# A nanobody against the S4 domain protein YaaA

The target is YaaA from Tissierellia, a small protein containing an S4 domain.

Target sequence: MEEIIIDTEFIKLDSLLKYAAVVQTGADAKFFISEGLVLVDGEVETRRGRKIYDGMTVKILADEEVNLIVKKR

Starting nanobody (VHH) sequence: QVQLVESGGGVVQPGRSLRLSCAASGFTFEYHPMGWYRQAPGKQRELVASIFSRGRRTNYADSVKGRFTISRDNSKNTMYLQMNSLKPEDTAVYYCATALVEGGDAVDYWGQGTQVTVSS

Computed backbone of the complex, before any changes:
């Protein structure tokens, strides 16, 4: 489980994937999300703008599974 | 203000090694994942390697796997790229990059780049 630190109230899902360097571009993030390869708190999320708050988890079903937890400082 | 300053580039023969450094300031370095990108003349900028904030997870472009190693020293606010077995196709300007969250969006910040030239 990789911790992603933010100092804002939230980060949008597509931005989180880019910010965590899971993908290079917003287009790559859009692809992963739209294909159902991203779970937020265990459920498939297809909205790029889904707001991710402190304590929420995001799983990315890439070649190797990536598991993130967002923490606000 | 955010500053990213690359160093360590140069001209080397194929098969040699270089180590790039990225000195970061103006943000809390240890909180942020970091990346190395490169851009060859006439080509789009591409991700070379990325590293999570604690250094536990790294990602590499297929073209550099086994030859390049990304690392970071959070006590020195510095990221590194060790480039071994260099090939002419590795010739590019190499940029370090990060993103900061502003209003829920990731805003990219880039260094000015360092030239790496691999030629016989």
């Amino acid at each position: 489980m990789e911790e992603i630190i933010i100092d804002t109230e939230f980060i949008k899902l597509d931005s989180l994937l880019k910010y965590a360097a899971v993908v290079q571009t917003g287009a790559d993030a859009k692809f992963f999300i739209s294909e159902g390869l991203v779970l937020v708190d265990g459920e498939v999320e297809t909205r790029r703008g889904r707001k991710i708050y402190d304590g929420m988890t995001v799983k990315i079903l890439a070649d190797e599974e990536v598991n993130l937890i967002v923490k606000k400082r | 203000q955010v500053q990213l300053v690359e160093s360590g580039g140069g001209v080397v023969q194929p098969g040699r090694s270089l180590r790039l450094s990225c000195a970061a300031s103006g943000f809390t370095f240890e909180y942020h994942p970091m990346g190395w990108y490169r851009q060859a003349p006439g080509k789009q900028r591409e991700l070379v390697a990325s590293i999570f904030s604690r250094g536990r997870r790294t990602n590499y472009a297929d073209s550099v796997k086994g030859r390049f190693t990304i690392s970071r020293d959070n006590s020195k606010n510095t990221m590194y790229l060790q480039m071994n077995s260099l090939k002419p196709e590795d010739t590019a300007v190499y940029y370090c990059a990060t993103a900061l969250v502003e209003g829920g969006d990731a805003v990219d910040y880039w260094g000015q780049g360092t030239q790496v030239t691999v030629s016989s």

The site on YaaA includes a helix bearing Ser15, Lys18, Tyr19 and Ala20. Flanking loops supply Lys12, Ala21, Val22 and Gln24, and nearby strands add Glu2, Val66 and Leu68. Numbering runs sequentially along each chain and follows no antibody scheme. Every structure and binding outcome here is a computed prediction, with no assay behind it.

Each mutant is built on the running best and compared with it, beginning with the starting nanobody.

## The three CDR loops

How would H32S/R57Y change the interaction with the target? It is predicted to weaken it. His32 in CDR1 rests against target Tyr19 and hydrogen-bonds to it, while Arg57 in CDR2 lies against target Val66. The mutant cannot be placed reliably. Serine may be too small to replace the histidine ring, but the two effects cannot be separated.

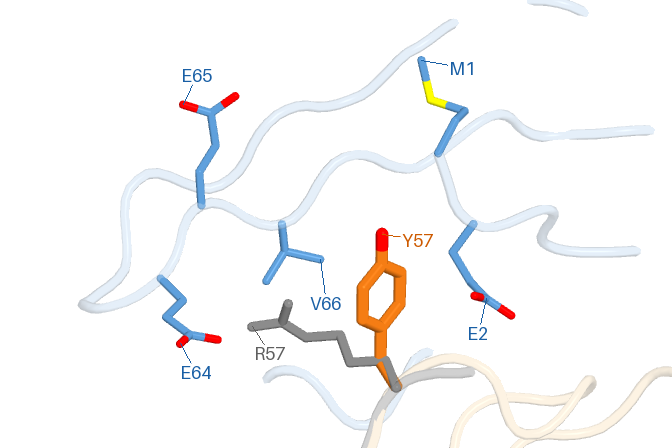
R57Y overlaid on the earlier pose near target Glu2 and Val66, with the old side chain gray, the new one orange and target residues blue. In every panel, a dashed line is a polar contact in that particular model; the text counts only contacts that most of the models share.

How is binding affected by P33W? Negatively, in the prediction. Pro33 in CDR1 also touches target Tyr19, and with tryptophan there, no dependable binding geometry emerges. A bulky indole may not fit where the compact proline sits.

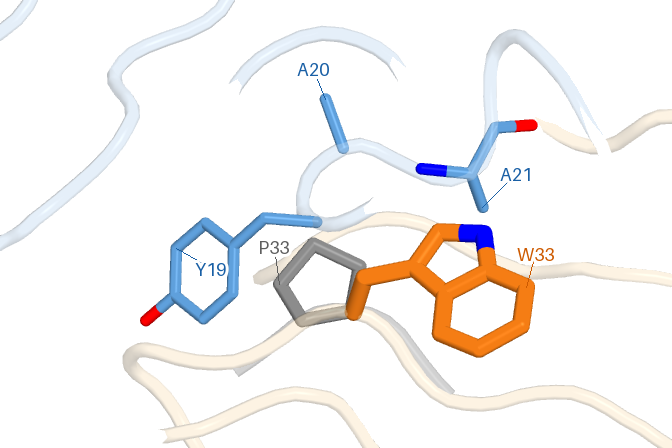
P33W overlaid on the earlier pose, beside target Tyr19, Ala20 and Ala21.

Should we expect R56M to leave binding intact, or change it? Expect a change for the worse. Arg56 in CDR2 only grazes target Glu2, yet the mutant has no clear placement. So faint a contact explains little, although a positive charge near the glutamate might help.

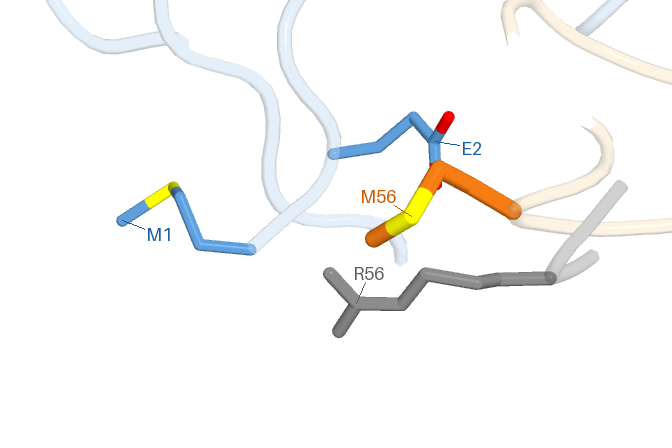
R56M overlaid on the earlier pose, beside target Met1 and Glu2.

Up, down or flat: where does binding go after G104L? Down, as modelled. Gly104 in CDR3 makes a backbone-to-backbone hydrogen bond with target Lys12, whereas the leucine mutant's position on YaaA is uncertain. A side chain may obstruct that close approach. The starting nanobody remains the running best.

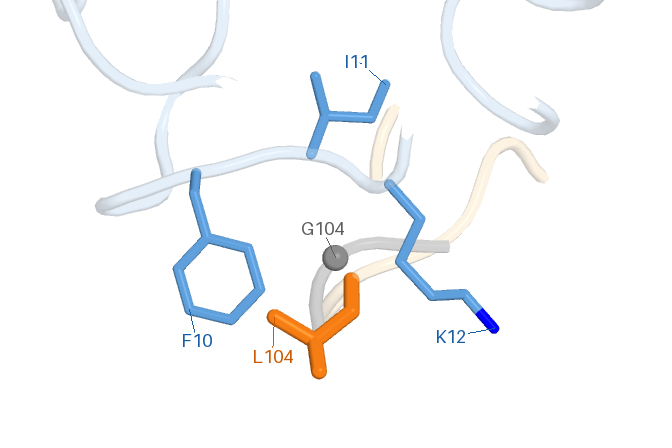
G104L beside target Phe10, Ile11 and Lys12.

## CDR2 and the surface around target Glu2

How would F52N change the interaction? It would strengthen it greatly, by prediction, and this mutant becomes the running best. Phe52 in CDR2 lies against target Glu2, Ile4, Ala20 and Leu68, and asparagine trades that packing for a hydrogen bond to Glu2.

Binder Arg57 also gains a salt bridge to target Glu2 and hydrogen bonds to the backbone of target Ala20 and Ala21. The likely reading is that the phenyl ring occupies space that the arginine can use to greater effect.

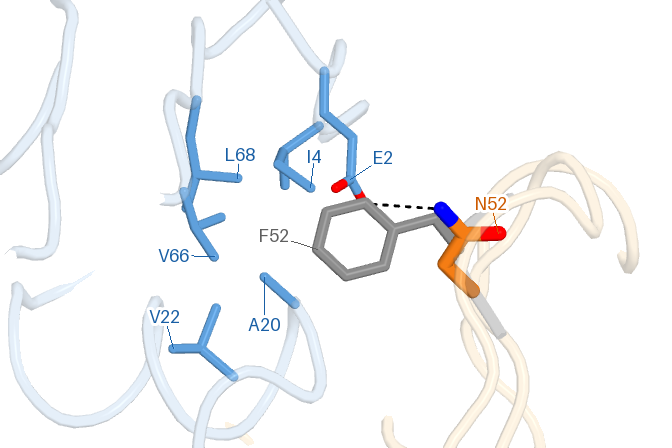
F52N among target Glu2, Ile4, Ala20 and Leu68.

With Asn52 in the binder, how is binding affected by R57Y? Very negatively, the calculation says. Tyrosine leans on target Glu2 and Val66, but the salt bridge and backbone hydrogen bonds disappear, and binder Ala106 loses its packing against target Ser15. A neutral ring appears to be a poor substitute for a charged group with several hydrogen-bond donors.

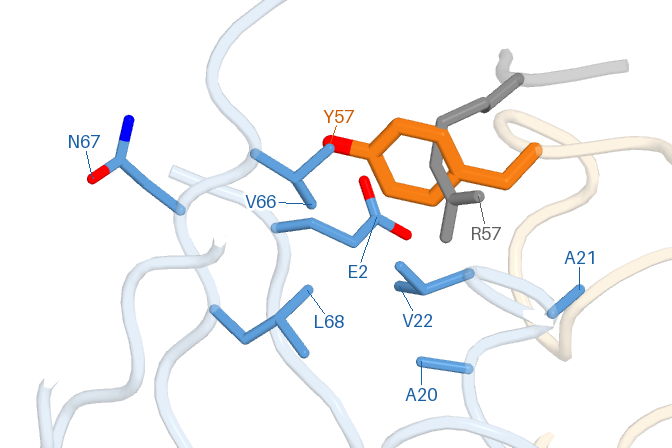
R57Y near target Glu2, Ala20, Ala21 and Val66.

## Along the target helix and the loop after it

Should we expect S50N/A106V to preserve binding, or change it? The predicted change is for the better, and both substitutions join the running best. In CDR3, Val106 keeps alanine's backbone hydrogen bond and packing with target Ser15, and its branched side chain also reaches target Tyr19. In CDR2, Asn50, like serine, only brushes the loop around target Gln24.

Binder Asn59 and the backbone of binder Tyr60 gain contacts with that glutamine, while binder Tyr31 leaves target Arg73. Extra nonpolar contact with the helix is a plausible benefit, but neither substitution can take sole credit.

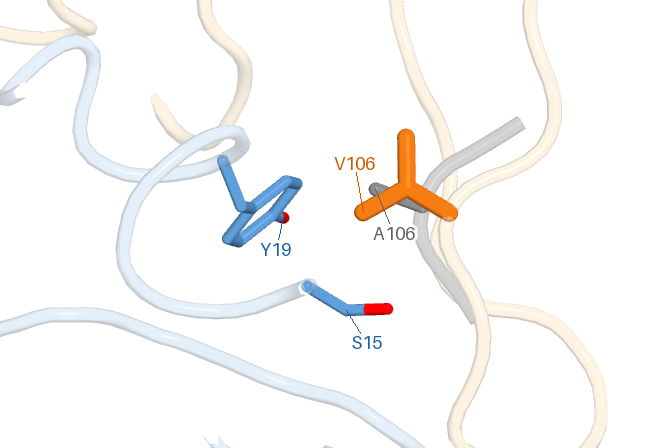
A106V beside target Ser15 and Tyr19.

Up, down or flat after I51P? Predicted binding goes down. Either residue at this CDR2 position scarcely meets target Ala21, so the effect seems indirect. Despite some new contacts elsewhere, binder His32 loses its hydrogen bond to target Tyr19, and binder Arg57 and Asn59 lose their packing against target Val22 and Gln24, respectively. Proline, rigid and lacking a backbone NH, may distort the base of the loop.

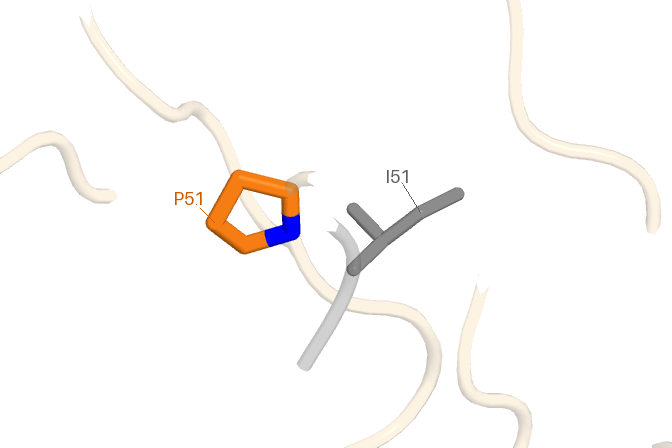
I51P, with no target residue close enough to be drawn.

How would V101L/V106A change the interaction? It likely wouldn't, according to the prediction, so the running best stands. In CDR3, Leu101 retains valine's contacts with target Ile11 and Tyr19 and exchanges target Thr8 for Ile6. Ala106 gives up target Tyr19 but holds Ser15, and binder Asn50 gains a hydrogen bond to the backbone of target Val23. The substitutions may each be tolerated, or they may offset one another.

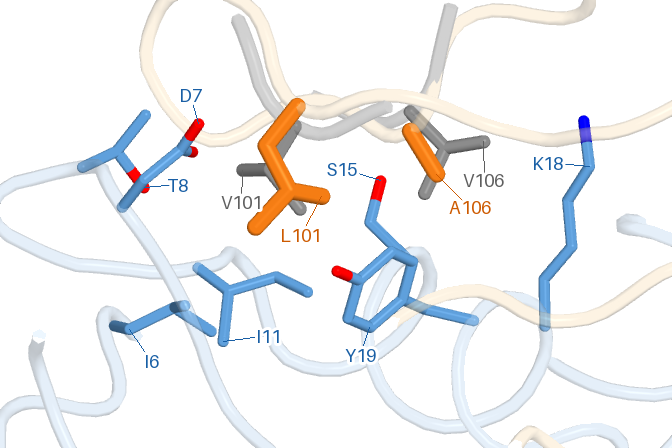
V101L/V106A near target Ile6, Thr8, Ile11, Ser15 and Tyr19.

How is binding affected by R57K? Negatively, and the computed loss is large. Lysine keeps the positive charge but merely skims target Ala21 and Val22, with neither the salt bridge to target Glu2 nor the backbone hydrogen bonds. Charge alone seems insufficient: arginine's flat guanidinium group can span several acceptors in a way that lysine's amine cannot.

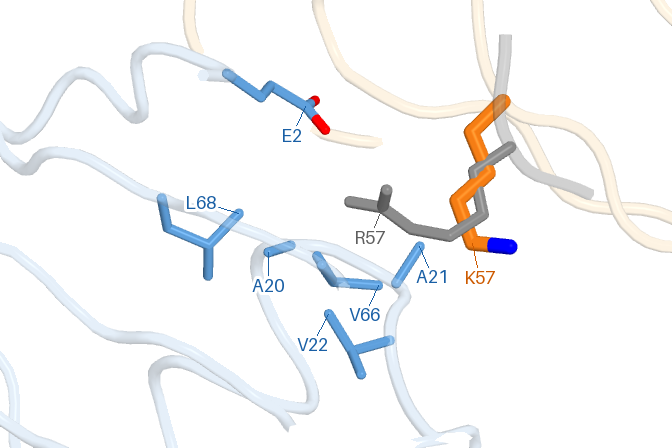
R57K near target Glu2, Ala20, Ala21 and Val22.

## The charged residues across the site

Should we expect D108W to leave binding intact, or alter it? Expect it to stay about intact. Asp108 in CDR3 forms a salt bridge with target Lys18, while tryptophan finds no lasting contact. That ion pair apparently adds little, perhaps because water competes for both charges. The running best keeps its aspartate.

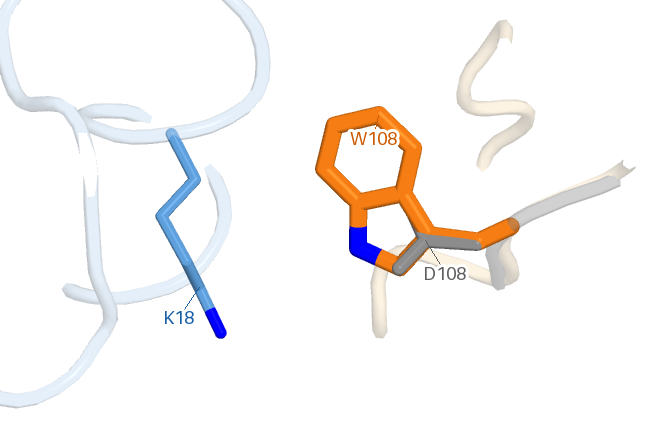
D108W beside target Lys18.

Does binding go up, go down or stay flat after N50S/R57Y? Sharply down, in the model. Binder position 50 remains marginal, while Tyr57 lies against target Glu2, Val22 and Val66 without arginine's polar bonds. Binder His32 also loses its packing with target Tyr19, and binder Val106 its hydrogen bond to target Ser15. Given the earlier result for R57Y alone, the tyrosine is the likelier cause.

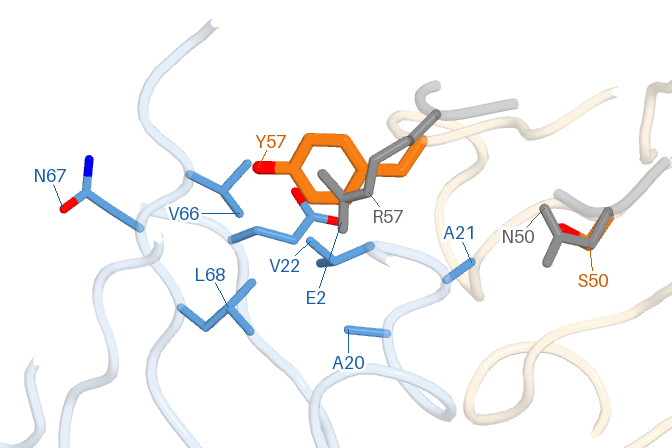
N50S/R57Y near target Glu2, Ala21, Val22 and Val66.

How would D105S change the interaction? Hardly at all, by prediction, and the substitution is not carried forward. Asp105 in CDR3 sits against target Lys12 and forms a salt bridge with it, whereas serine makes only glancing contact with target Lys12 and Ser15. This ion pair, too, looks dispensable.

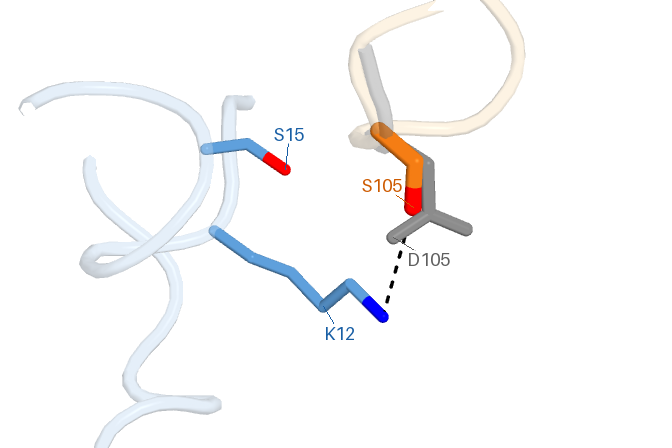
D105S beside target Lys12 and Ser15.

## CDR3 and CDR2 around the helix

How is binding affected by G104D? The predicted effect is strongly negative. Aspartate touches target Phe10, but the backbone hydrogen bond to target Lys12 goes, as does binder Asp105's packing against that lysine. Binder Asn59 and Tyr60 also lose target Gln24. Since nonpolar leucine fares poorly here too, the loop probably needs glycine's small size or backbone freedom.

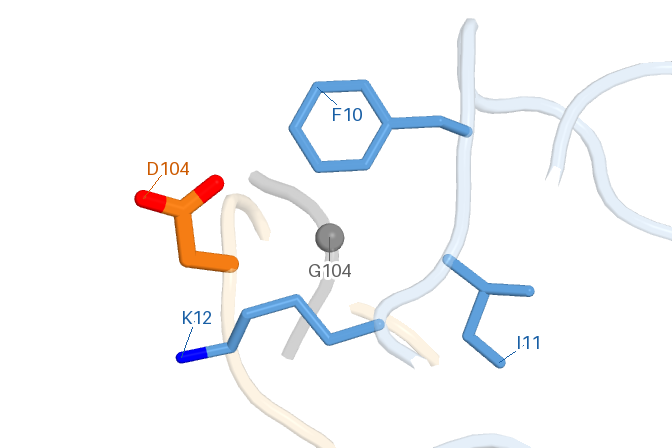
G104D beside target Phe10, Ile11 and Lys12.

Should we expect N50S/A99L to leave binding as it is, or change it? Expect a change for the better, which makes this mutant the running best. Ala99 in CDR3 hardly reaches target Tyr19, but leucine settles against both Lys18 and Tyr19 on the helix. Binder Ser50 stays at the fringe, and binder Tyr60 loses its backbone hydrogen bond to target Gln24. The contacts suggest that leucine fills a gap with nonpolar surface, though no mutant tests it alone.

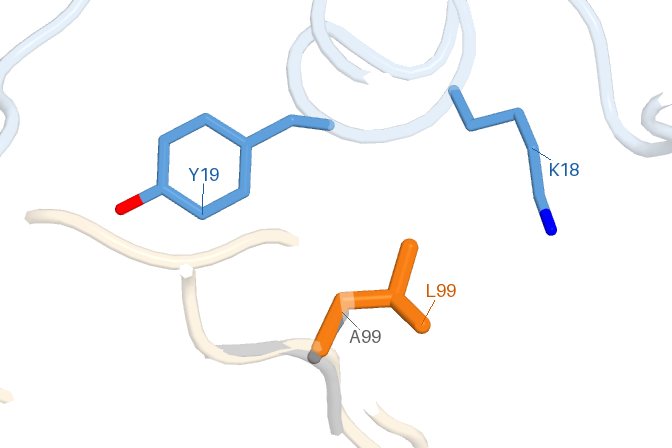
A99L beside target Lys18 and Tyr19.

Up, down or flat after R57F/G104S? Far down, as computed, with no trustworthy arrangement of the complex. Phenylalanine cannot supply arginine's polar bonds to target Glu2, Ala20 and Ala21, and serine adds a side chain where glycine meets the backbone of target Lys12. Either could contribute, and neither is kept.

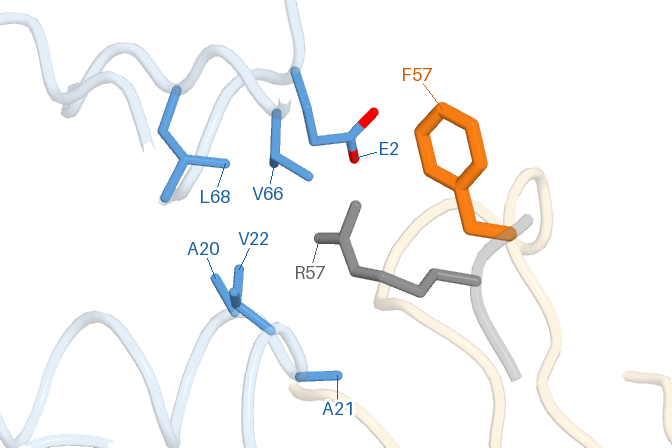
R57F near target Glu2, Ala20, Ala21 and Val22.

## What YaaA asks of a binder

The best design overall carries F52N/A99L/A106V, with position 50 back at serine. It is predicted to bind far better than the start, and its interface is modelled with confidence.

Final sequence: QVQLVESGGGVVQPGRSLRLSCAASGFTFEYHPMGWYRQAPGKQRELVASINSRGRRTNYADSVKGRFTISRDNSKNTMYLQMNSLKPEDTAVYYCATLLVEGGDVVDYWGQGTQVTVSS

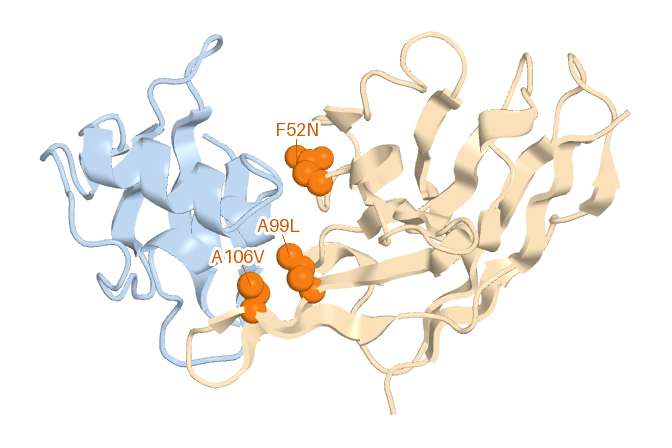
The whole final complex, with the target pale blue, the binder pale orange and the side chains of F52N/A99L/A106V as orange spheres.

The predictions favor arginine at binder position 57, linking target Glu2 to the backbone of Ala20 and Ala21, with a small polar asparagine beside it at position 52. They also favor glycine at binder position 104, against the backbone of target Lys12.

Around target Tyr19, the favored design places Tyr31, His32 and Pro33 from CDR1 and medium-sized aliphatic side chains at CDR3 positions 99, 101 and 106, although the separate contributions of those three are unresolved. The salt bridges from binder Asp105 and Asp108 can each be given up with little predicted change.

In the binder, the predictions argue against phenylalanine at 52, lysine or an aromatic ring at 57, a side chain at 104, tryptophan at 33, proline at 51 and methionine at 56.